The target is an acetyltransferase from Alphaproteobacteria.

Target sequence: MDNVIIGDGACLSPFVTLTSNIRIGKCFHANLYSYVEHDCTIGDFVTLAPGAKVNGDITIGDNAYIGSGAVIRQGITIGSGATVGMGAVVVRDVPPEATVVGNPAKLLVKNKPESSI

Starting binder sequence: QSPKEQVLENAEKTLEKDLEMYKTLVETGDRDAGSPEDARLLVEVYKNTLEFLVREGEKELFRALLRNMRANFPQFAKEIDAFGEKQEKILESQ

Folding the sequences together gives this model.
Amino acid sequence: MDNVIIGDGACLSPFVTLTSNIRIGKCFHANLYSYVEHDCTIGDFVTLAPGAKVNGDITIGDNAYIGSGAVIRQGITIGSGATVGMGAVVVRDVPPEATVVGNPAKLLVKNKPESSI
Amino acid sequence: QSPKEQVLENAEKTLEKDLEMYKTLVETGDRDAGSPEDARLLVEVYKNTLEFLVREGEKELFRALLRNMRANFPQFAKEIDAFGEKQEKILESQ
């Protein structure tokens, strides 16, 4: 690991890989077998679920959740508060507070009774 | 809280979140996100966590999580039982 800075309160499980030139905020939780490639900038309170793969040159906003086994393509921005569903393959930027699922990942659109308010 | 307990707690939280999302999508008929591939992925996440517990000698936690896995994925019961039997032998040999 070269030039890796992680804020207070991090919890890194076994078999987590962090490569080089990485900045991570407070309370970063990385679960078993998750992976962060080079040149990533990760905010506060971000969670990588088991096996999540954050490829190179990615920006992740505060409070984002990267689901188990999800893969984020190099160069992507994940907005603050976004949720990347388990197994999702993210090939474009994710807006703040959005949920994306699937391969390729698409916005999860919920049209439920309370959505009008 | 020990490093092992913290690892398990974090894994359980993410499994619960992913499992809840999976069940919701299956129940609403969103097959893209509740696909058999998603079920297989969760089974593999369980297996990796269970193997970690075996390596650390955590008998009670291993058995509890194995039961939880089987309850959530009865369609893989034979595979789960075979995996659990193999891991239990390793666990008891330590």
């Amino acid at each position: 690991m070269d030039n890796v800075i992680i804020g207070d309160g991090a919890c890194l499980s076994p078999f987590v890989t962090l490569t080089s030139n990485i900045r991570i905020g407070k309370c970063f939780h990385a679960n078993l077998y998750s992976y962060v490639e080079h040149d990533c900038t990760i905010g506060d309170f971000v969670t990588l679920a088991p096996g999540a793969k954050v490829n190179g040159d990615i920006t992740i906003g505060d409070n984002a959740y990267i689901g188990s086994g999800a893969v984020i393509r190099q160069g992507i921005t994940i907005g603050s508060g976004a949720t990347v569903g388990m197994g999702a393959v993210v090939v474009r930027d994710v807006p703040p507070e959005a949920t994306v699922v699937g391969n390729p990942a698409k916005l999860l659109v919920k049209n439920k009774p309370e959505s009008s308010i | 809280q020990s490093p092992k307990e913290q690892v398990l707690e974090n894994a359980e939280k993410t499994l619960e979140k992913d499992l809840e999302m999976y069940k919701t999508l299956v129940e609403t008929g969103d097959r893209d996100a509740g696909s058999p591939e998603d079920a297989r992925l969760l089974v593999e996440v369980y297996k990796n966590t269970l193997e970690f517990l075996v390596r650390e000698g955590e008998k009670e936690l291993f058995r509890a999580l194995l039961r939880n896995m089987r309850a959530n994925f009865p369609q893989f019961a034979k595979e789960i039982d075979a995996f659990g039997e193999k891991q239990e032998k390793i666990l008891e040999s330590q």

All structures and outcomes here are predicted computationally, not measured by experiment.

## Design 1

Q: The starting binder is the first incumbent, the design to beat. Its D18 hydrogen-bonds to target Y65 and S68 and lies against Y65 and M86. Its L41 touches target G69 and M86, while Q87 has no consistent contact. What does D18E+L41S+Q87L do?

A: It scores far below the incumbent and is dropped. The binder can no longer be placed reliably, so its new contacts are unknown. Lengthening the aspartate may disrupt its hydrogen bonds, and serine offers less nonpolar surface than leucine, but the effects cannot be separated.

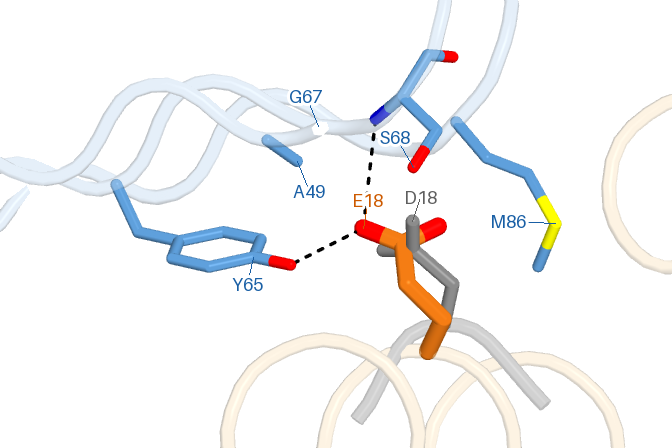
D18E, with the old side chain in gray, the new one in orange, and target residues including Y65, S68 and M86 in blue. These views use one predicted model apiece and draw its polar contacts as dashes; only those that persist from model to model count as bonds in the text.

## Design 2

Q: Binder K17, in helix 1, rests on target Y65. In helix 2, T49 grazes target L32 and R55 lies against target F15. How does K17R+T49F+R55L fare?

A: The modelled interaction gets stronger, and all three substitutions pass into the new incumbent. R17 stays on Y65 and adds a hydrogen bond to target T83. F49 still only brushes L32, L55 has no lasting contact, and binder Y22 now meets target M86. Arginine's longer reach is a plausible source of the gain, though no substitution is tested alone here.

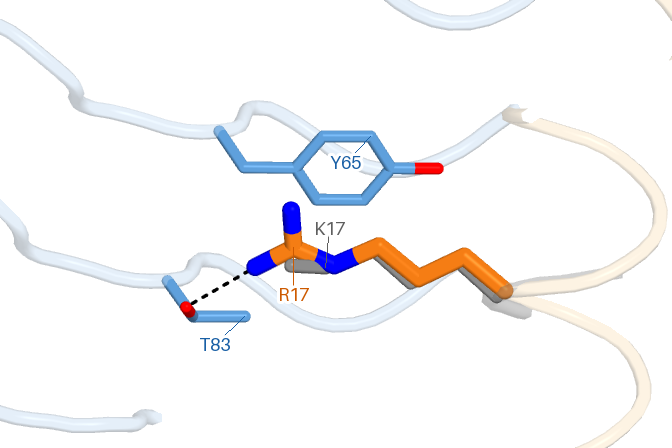
K17R beside target Y65 and T83.

## Design 3

Q: Binder R17 lies on target Y65 and hydrogen-bonds to target T83. What is the effect of R17Q?

A: It is expected to hurt, so R17 stays. Glutamine keeps the Y65 contact but loses the bond to T83. The shorter, neutral side chain probably spans these two residues less well than arginine does.

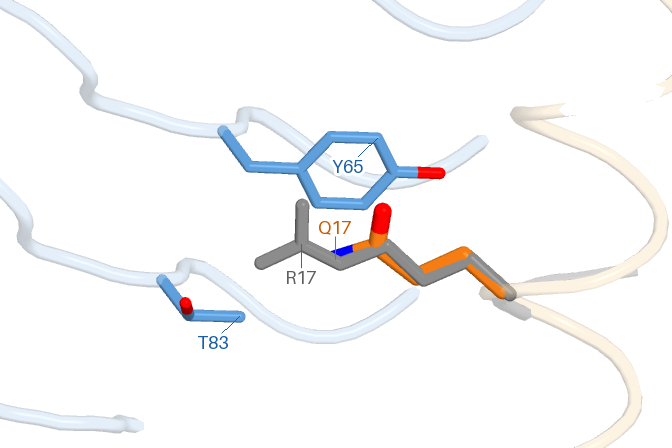
R17Q with target Y65 and T83.

## Design 4

Q: Binder L25, in helix 1, sits against target V101 and L108. How does L25F compare?

A: The calculation disfavors it, and leucine is kept. Phenylalanine touches the same residues, so the contacts do not explain the drop. A flat ring may simply fit this aliphatic patch less well.

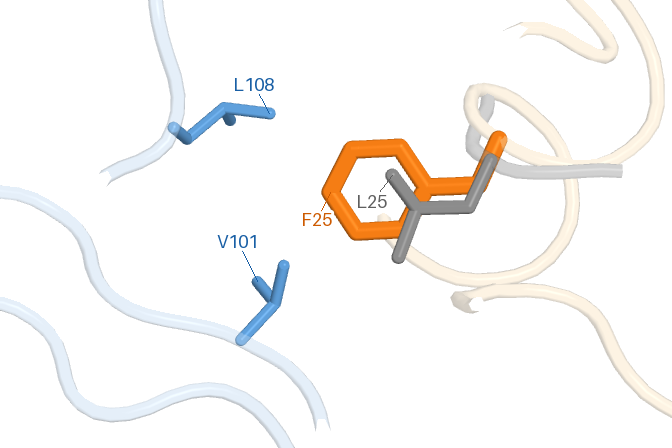
L25F next to target V101 and L108.

## Design 5

Q: Binder V45, in helix 2, touches target P50. What happens with V45W?

A: The modelled interaction gets much weaker, and the incumbent stands. Tryptophan reaches target Y33, P50, G51, S68 and G69, while binder N48 loses its contact with Y33. The bulky ring probably crowds a space suited to valine and shifts the helix. Touching more residues need not mean fitting better.

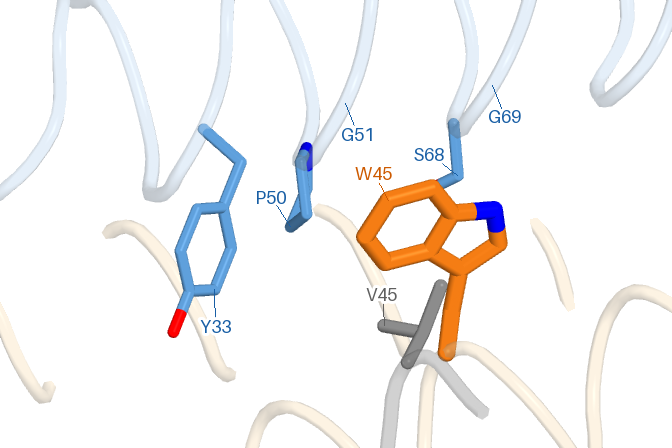
V45W among target Y33, P50, G51, S68 and G69.

## Design 6

Q: R17Y puts an aromatic ring and a hydroxyl in place of the binder arginine that contacts target Y65 and hydrogen-bonds to T83. What is predicted?

A: The design scores below the incumbent, which keeps R17. Tyrosine lies against both Y65 and T83 and still hydrogen-bonds to T83, so that bond alone does not account for arginine's advantage. Its charge or flexibility may also matter.

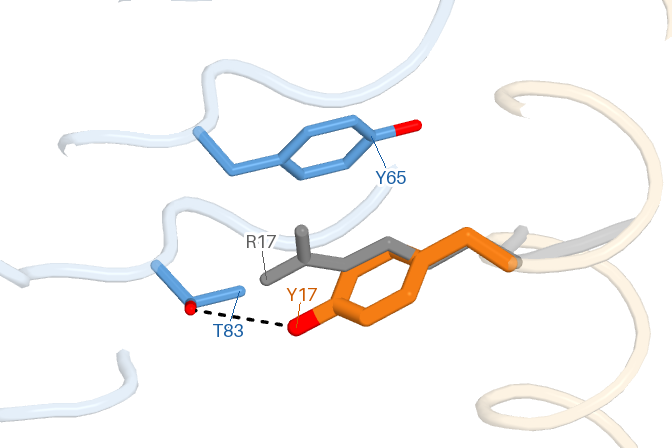
R17Y alongside target Y65 and T83.

## Design 7

Q: Binder T14 touches target A49 and Y65, and its backbone hydrogen-bonds to Y65. Binder D18 bonds to target Y65 and S68, and both D18 and L41 touch target M86. What does T14F+D18S+L41N do?

A: It is predicted to be very harmful and is discarded. No dependable binding arrangement emerges. Crowding by phenylalanine, loss of the carboxylate and a polar amide beside methionine could each contribute.

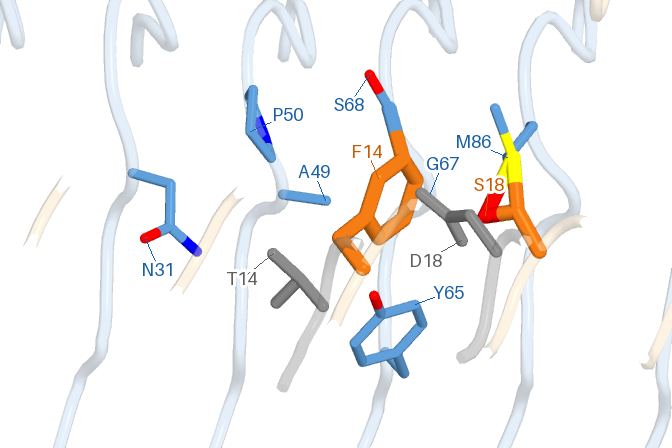
T14F and D18S near target A49, Y65, S68 and M86.

## Design 8

Q: Binder N10 touches and hydrogen-bonds to target H29, R17 spans target Y65 and T83, and F52 covers target P14 and L32. Where does N10R+R17F+F52L land?

A: It scores below the incumbent and is not kept. R10 preserves both interactions with H29, and L52 still meets P14 and L32. F17 touches Y65 and T83 but has no side-chain group for hydrogen bonding. Losing arginine at 17 is a likely cost, given designs 3 and 6, though the other substitutions may share the blame.

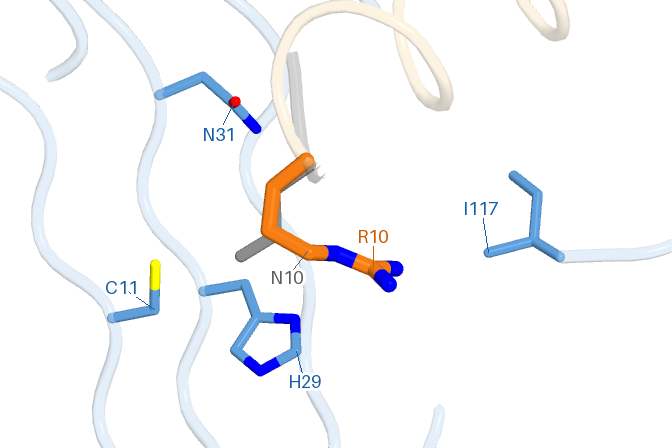
N10R with target C11, H29 and N31.

## Design 9

Q: Binder T14 sits against target A49 and Y65, with a backbone hydrogen bond to Y65. T14V exchanges its hydroxyl for a methyl group. What follows?

A: The modelled interaction gets weaker, so T14 remains. Valine retains those contacts and adds target N31 and P50, while binder F49 settles against target L32 and P50. Nothing in these contacts explains the loss. Threonine's hydroxyl may be better suited to the partly polar surroundings.

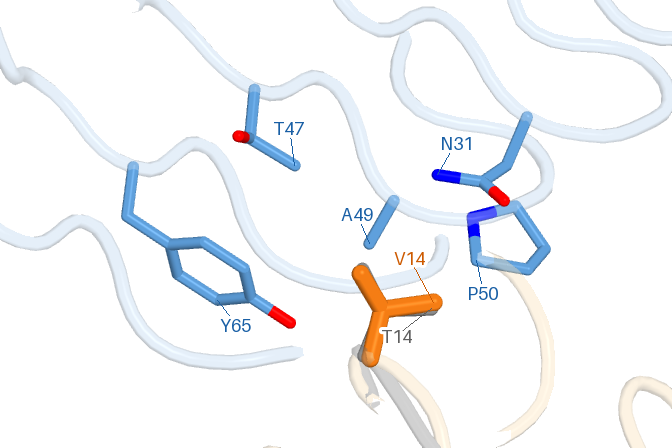
T14V amid target N31, A49, P50 and Y65.

## Design 10

Q: Binder D18 hydrogen-bonds to target Y65 and S68, loop residue D32 skims target G102 and N103, and L42 leans on target M86. How does D18Q+D32Q+L42W fare?

A: The calculation strongly disfavors it, and the incumbent is unchanged. The binder's placement is too uncertain to assign contacts. Losing the aspartate is a reasonable suspect, but tryptophan might also crowd M86.

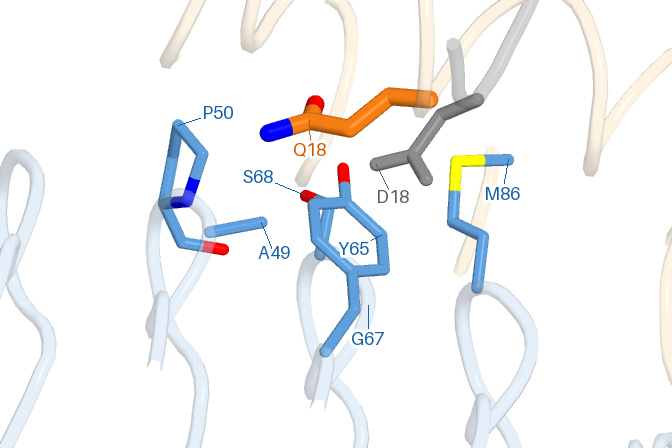
D18Q near target Y65, G67, S68 and M86.

## Design 11

Q: Binder N10 hydrogen-bonds to target H29, T14 touches target A49 and Y65, and R17 links target Y65 and T83. What is expected of N10L+T14A+R17K?

A: The combination is expected to hurt and is set aside. L10 spreads over target C11, H29, A30 and N31 but loses the hydrogen bond. A14 keeps A49 and the backbone bond to Y65, yet no longer nestles against that tyrosine. K17 touches Y65 without bonding to T83. The extra nonpolar contact, including binder V7 on target P14, apparently fails to repay these losses.

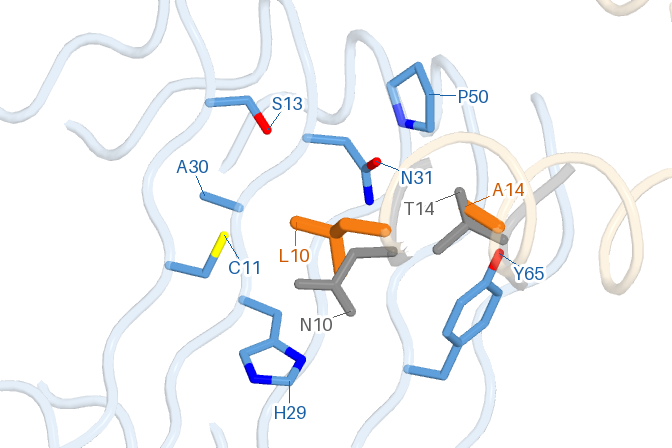
N10L and T14A with target C11, H29, A30, N31 and Y65.

## Design 12

Q: Binder A11, in helix 1, hydrogen-bonds to target N31 through its backbone. What does A11H do?

A: It is predicted to be helpful, and H11 joins R17, F49 and L55 in the new incumbent. Histidine lies against target N31 and L32, and hydrogen-bonds to N31 and to the backbone of L32. Its polar ring probably fills space that alanine leaves open while finding partners for its nitrogens.

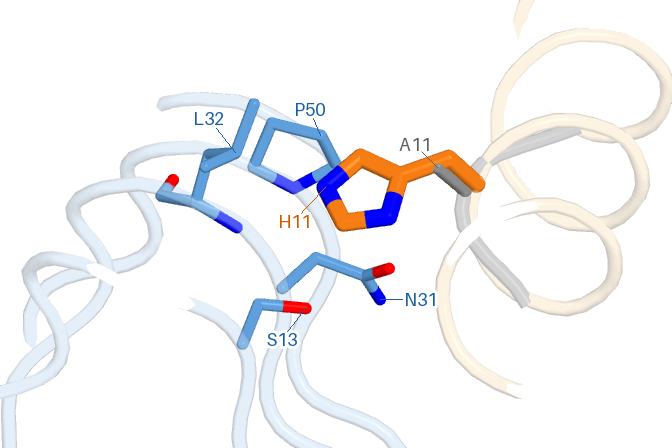
A11H beside target S13, N31, L32 and P50.

## Design 13

Q: Binder D18 hydrogen-bonds to target Y65 and to both the side chain and backbone of S68, and it touches M86. D18N keeps its shape and removes its charge. What is the result?

A: The design scores far below the incumbent, so D18 stays. The calculation finds no trustworthy pose. Aspartate can accept hydrogen bonds at both oxygens, whereas asparagine turns one into a donor group. The target's hydroxyls and backbone here probably call for a charged acceptor.

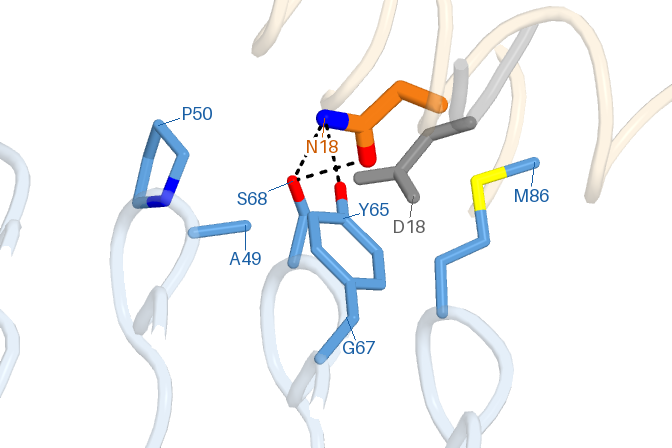
D18N with target Y65, G67, S68 and M86.

## Design 14

Q: A33, in a binder loop, touches target V101. How does A33E compare?

A: It is predicted to be harmless but no improvement, and the incumbent keeps alanine. Glutamate makes no persistent contact with the target, which suggests that the loop's contact with V101 contributes little.

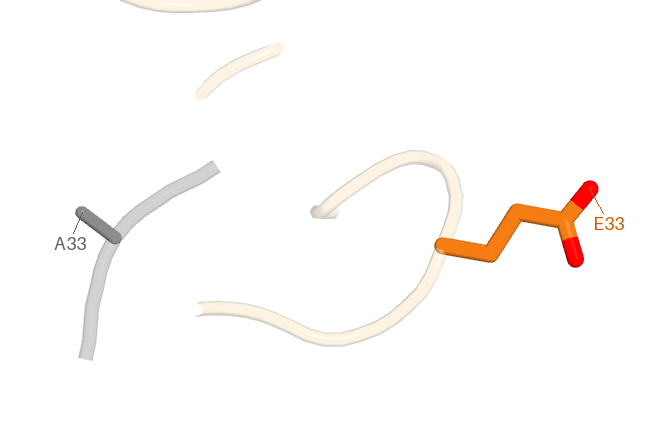
A33E, with the old binder laid onto the new pose and no target residue near enough to draw.

## Design 15

Q: Binder M21 contacts target L108, A33 contacts target V101, and L42 contacts target M86. What happens with M21Y+A33Q+L42F?

A: The modelled interaction gets far weaker, and none of the three is kept. Y21 lies on target G85, M86 and V101 instead of L108, while Q33 and F42 keep the old partners. Binder L41 picks up target G69. Binder H11 gains target P50 but loses its contact with N31 and its hydrogen bonds to N31 and the L32 backbone. The added bulk may tilt the binder, disturbing bonds well away from the substitutions.

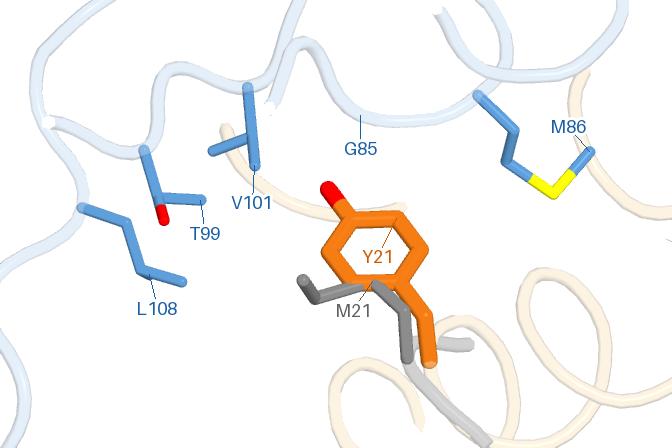
M21Y among target G85, M86, V101 and L108.

## Design 16

Q: D18Q alone puts a longer, neutral amide in place of the binder aspartate that bonds to target Y65 and S68 and touches M86. What is predicted?

A: It is expected to hurt badly, and the incumbent holds. The binder has no reliable placement, so this substitution can produce a drop like that of design 10 by itself. Extra length apparently cannot make up for the missing carboxylate.

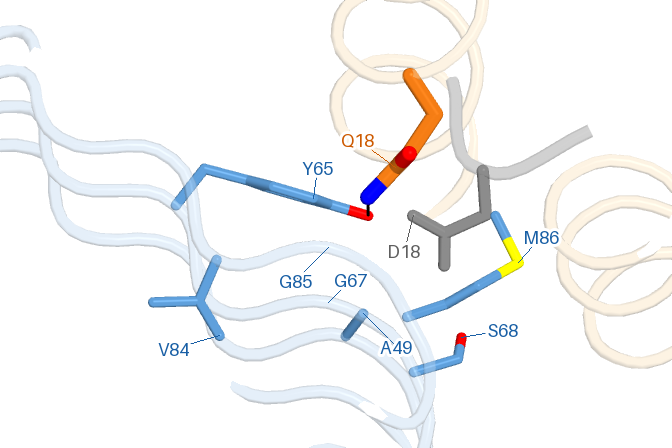
D18Q beside target Y65, S68, G85 and M86.

## What the predictions favor

The best binder is design 12, which carries A11H+K17R+T49F+R55L. It scores far above the starting binder, and its interface is predicted with confidence.

Final binder sequence: QSPKEQVLENHEKTLERDLEMYKTLVETGDRDAGSPEDARLLVEVYKNFLEFLVLEGEKELFRALLRNMRANFPQFAKEIDAFGEKQEKILESQ

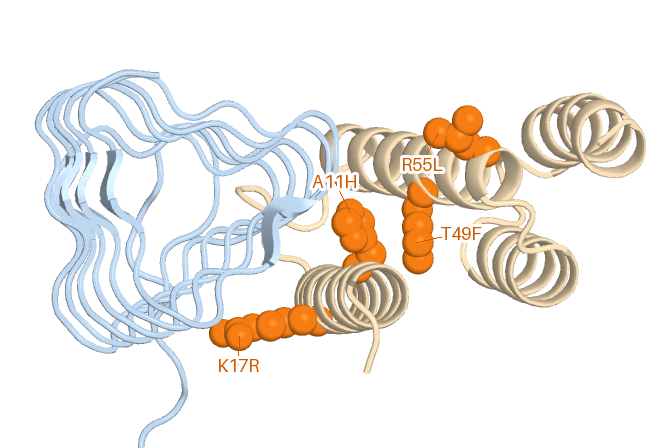
The whole final complex, with the target in pale blue, the binder in pale orange, and the side chains that differ from the start as orange spheres.

The predictions favor a binder whose helix 1 presents a row of well-matched polar side chains. Aspartate at 18, facing target Y65 and S68, appears the most important: every design that replaces it loses a reliable pose, including the single changes to asparagine and glutamine. Histidine is favored over alanine at 11, against target N31 and L32. At 17, arginine across target Y65 and T83 scores above glutamine and tyrosine, and at 14, threonine scores above valine. Binder N10 supplies a hydrogen bond to target H29, though its worth is not tested alone.

Nonpolar contacts surround this row. Binder M21 and L25 meet target L108, while binder Y22, L41 and L42 gather around target M86. Binder V45 sits on target P50, and F52 covers target P14 and L32. Loop position 33 tolerates glutamate, and the separate value of binder F49 and L55 is unknown.

The calculation disfavors tryptophan at 45, phenylalanine at 25, and enlarging 21, 33 and 42 together. It favors keeping these side chains at their present size and preserving the hydrogen bonds of helix 1, above all those of D18.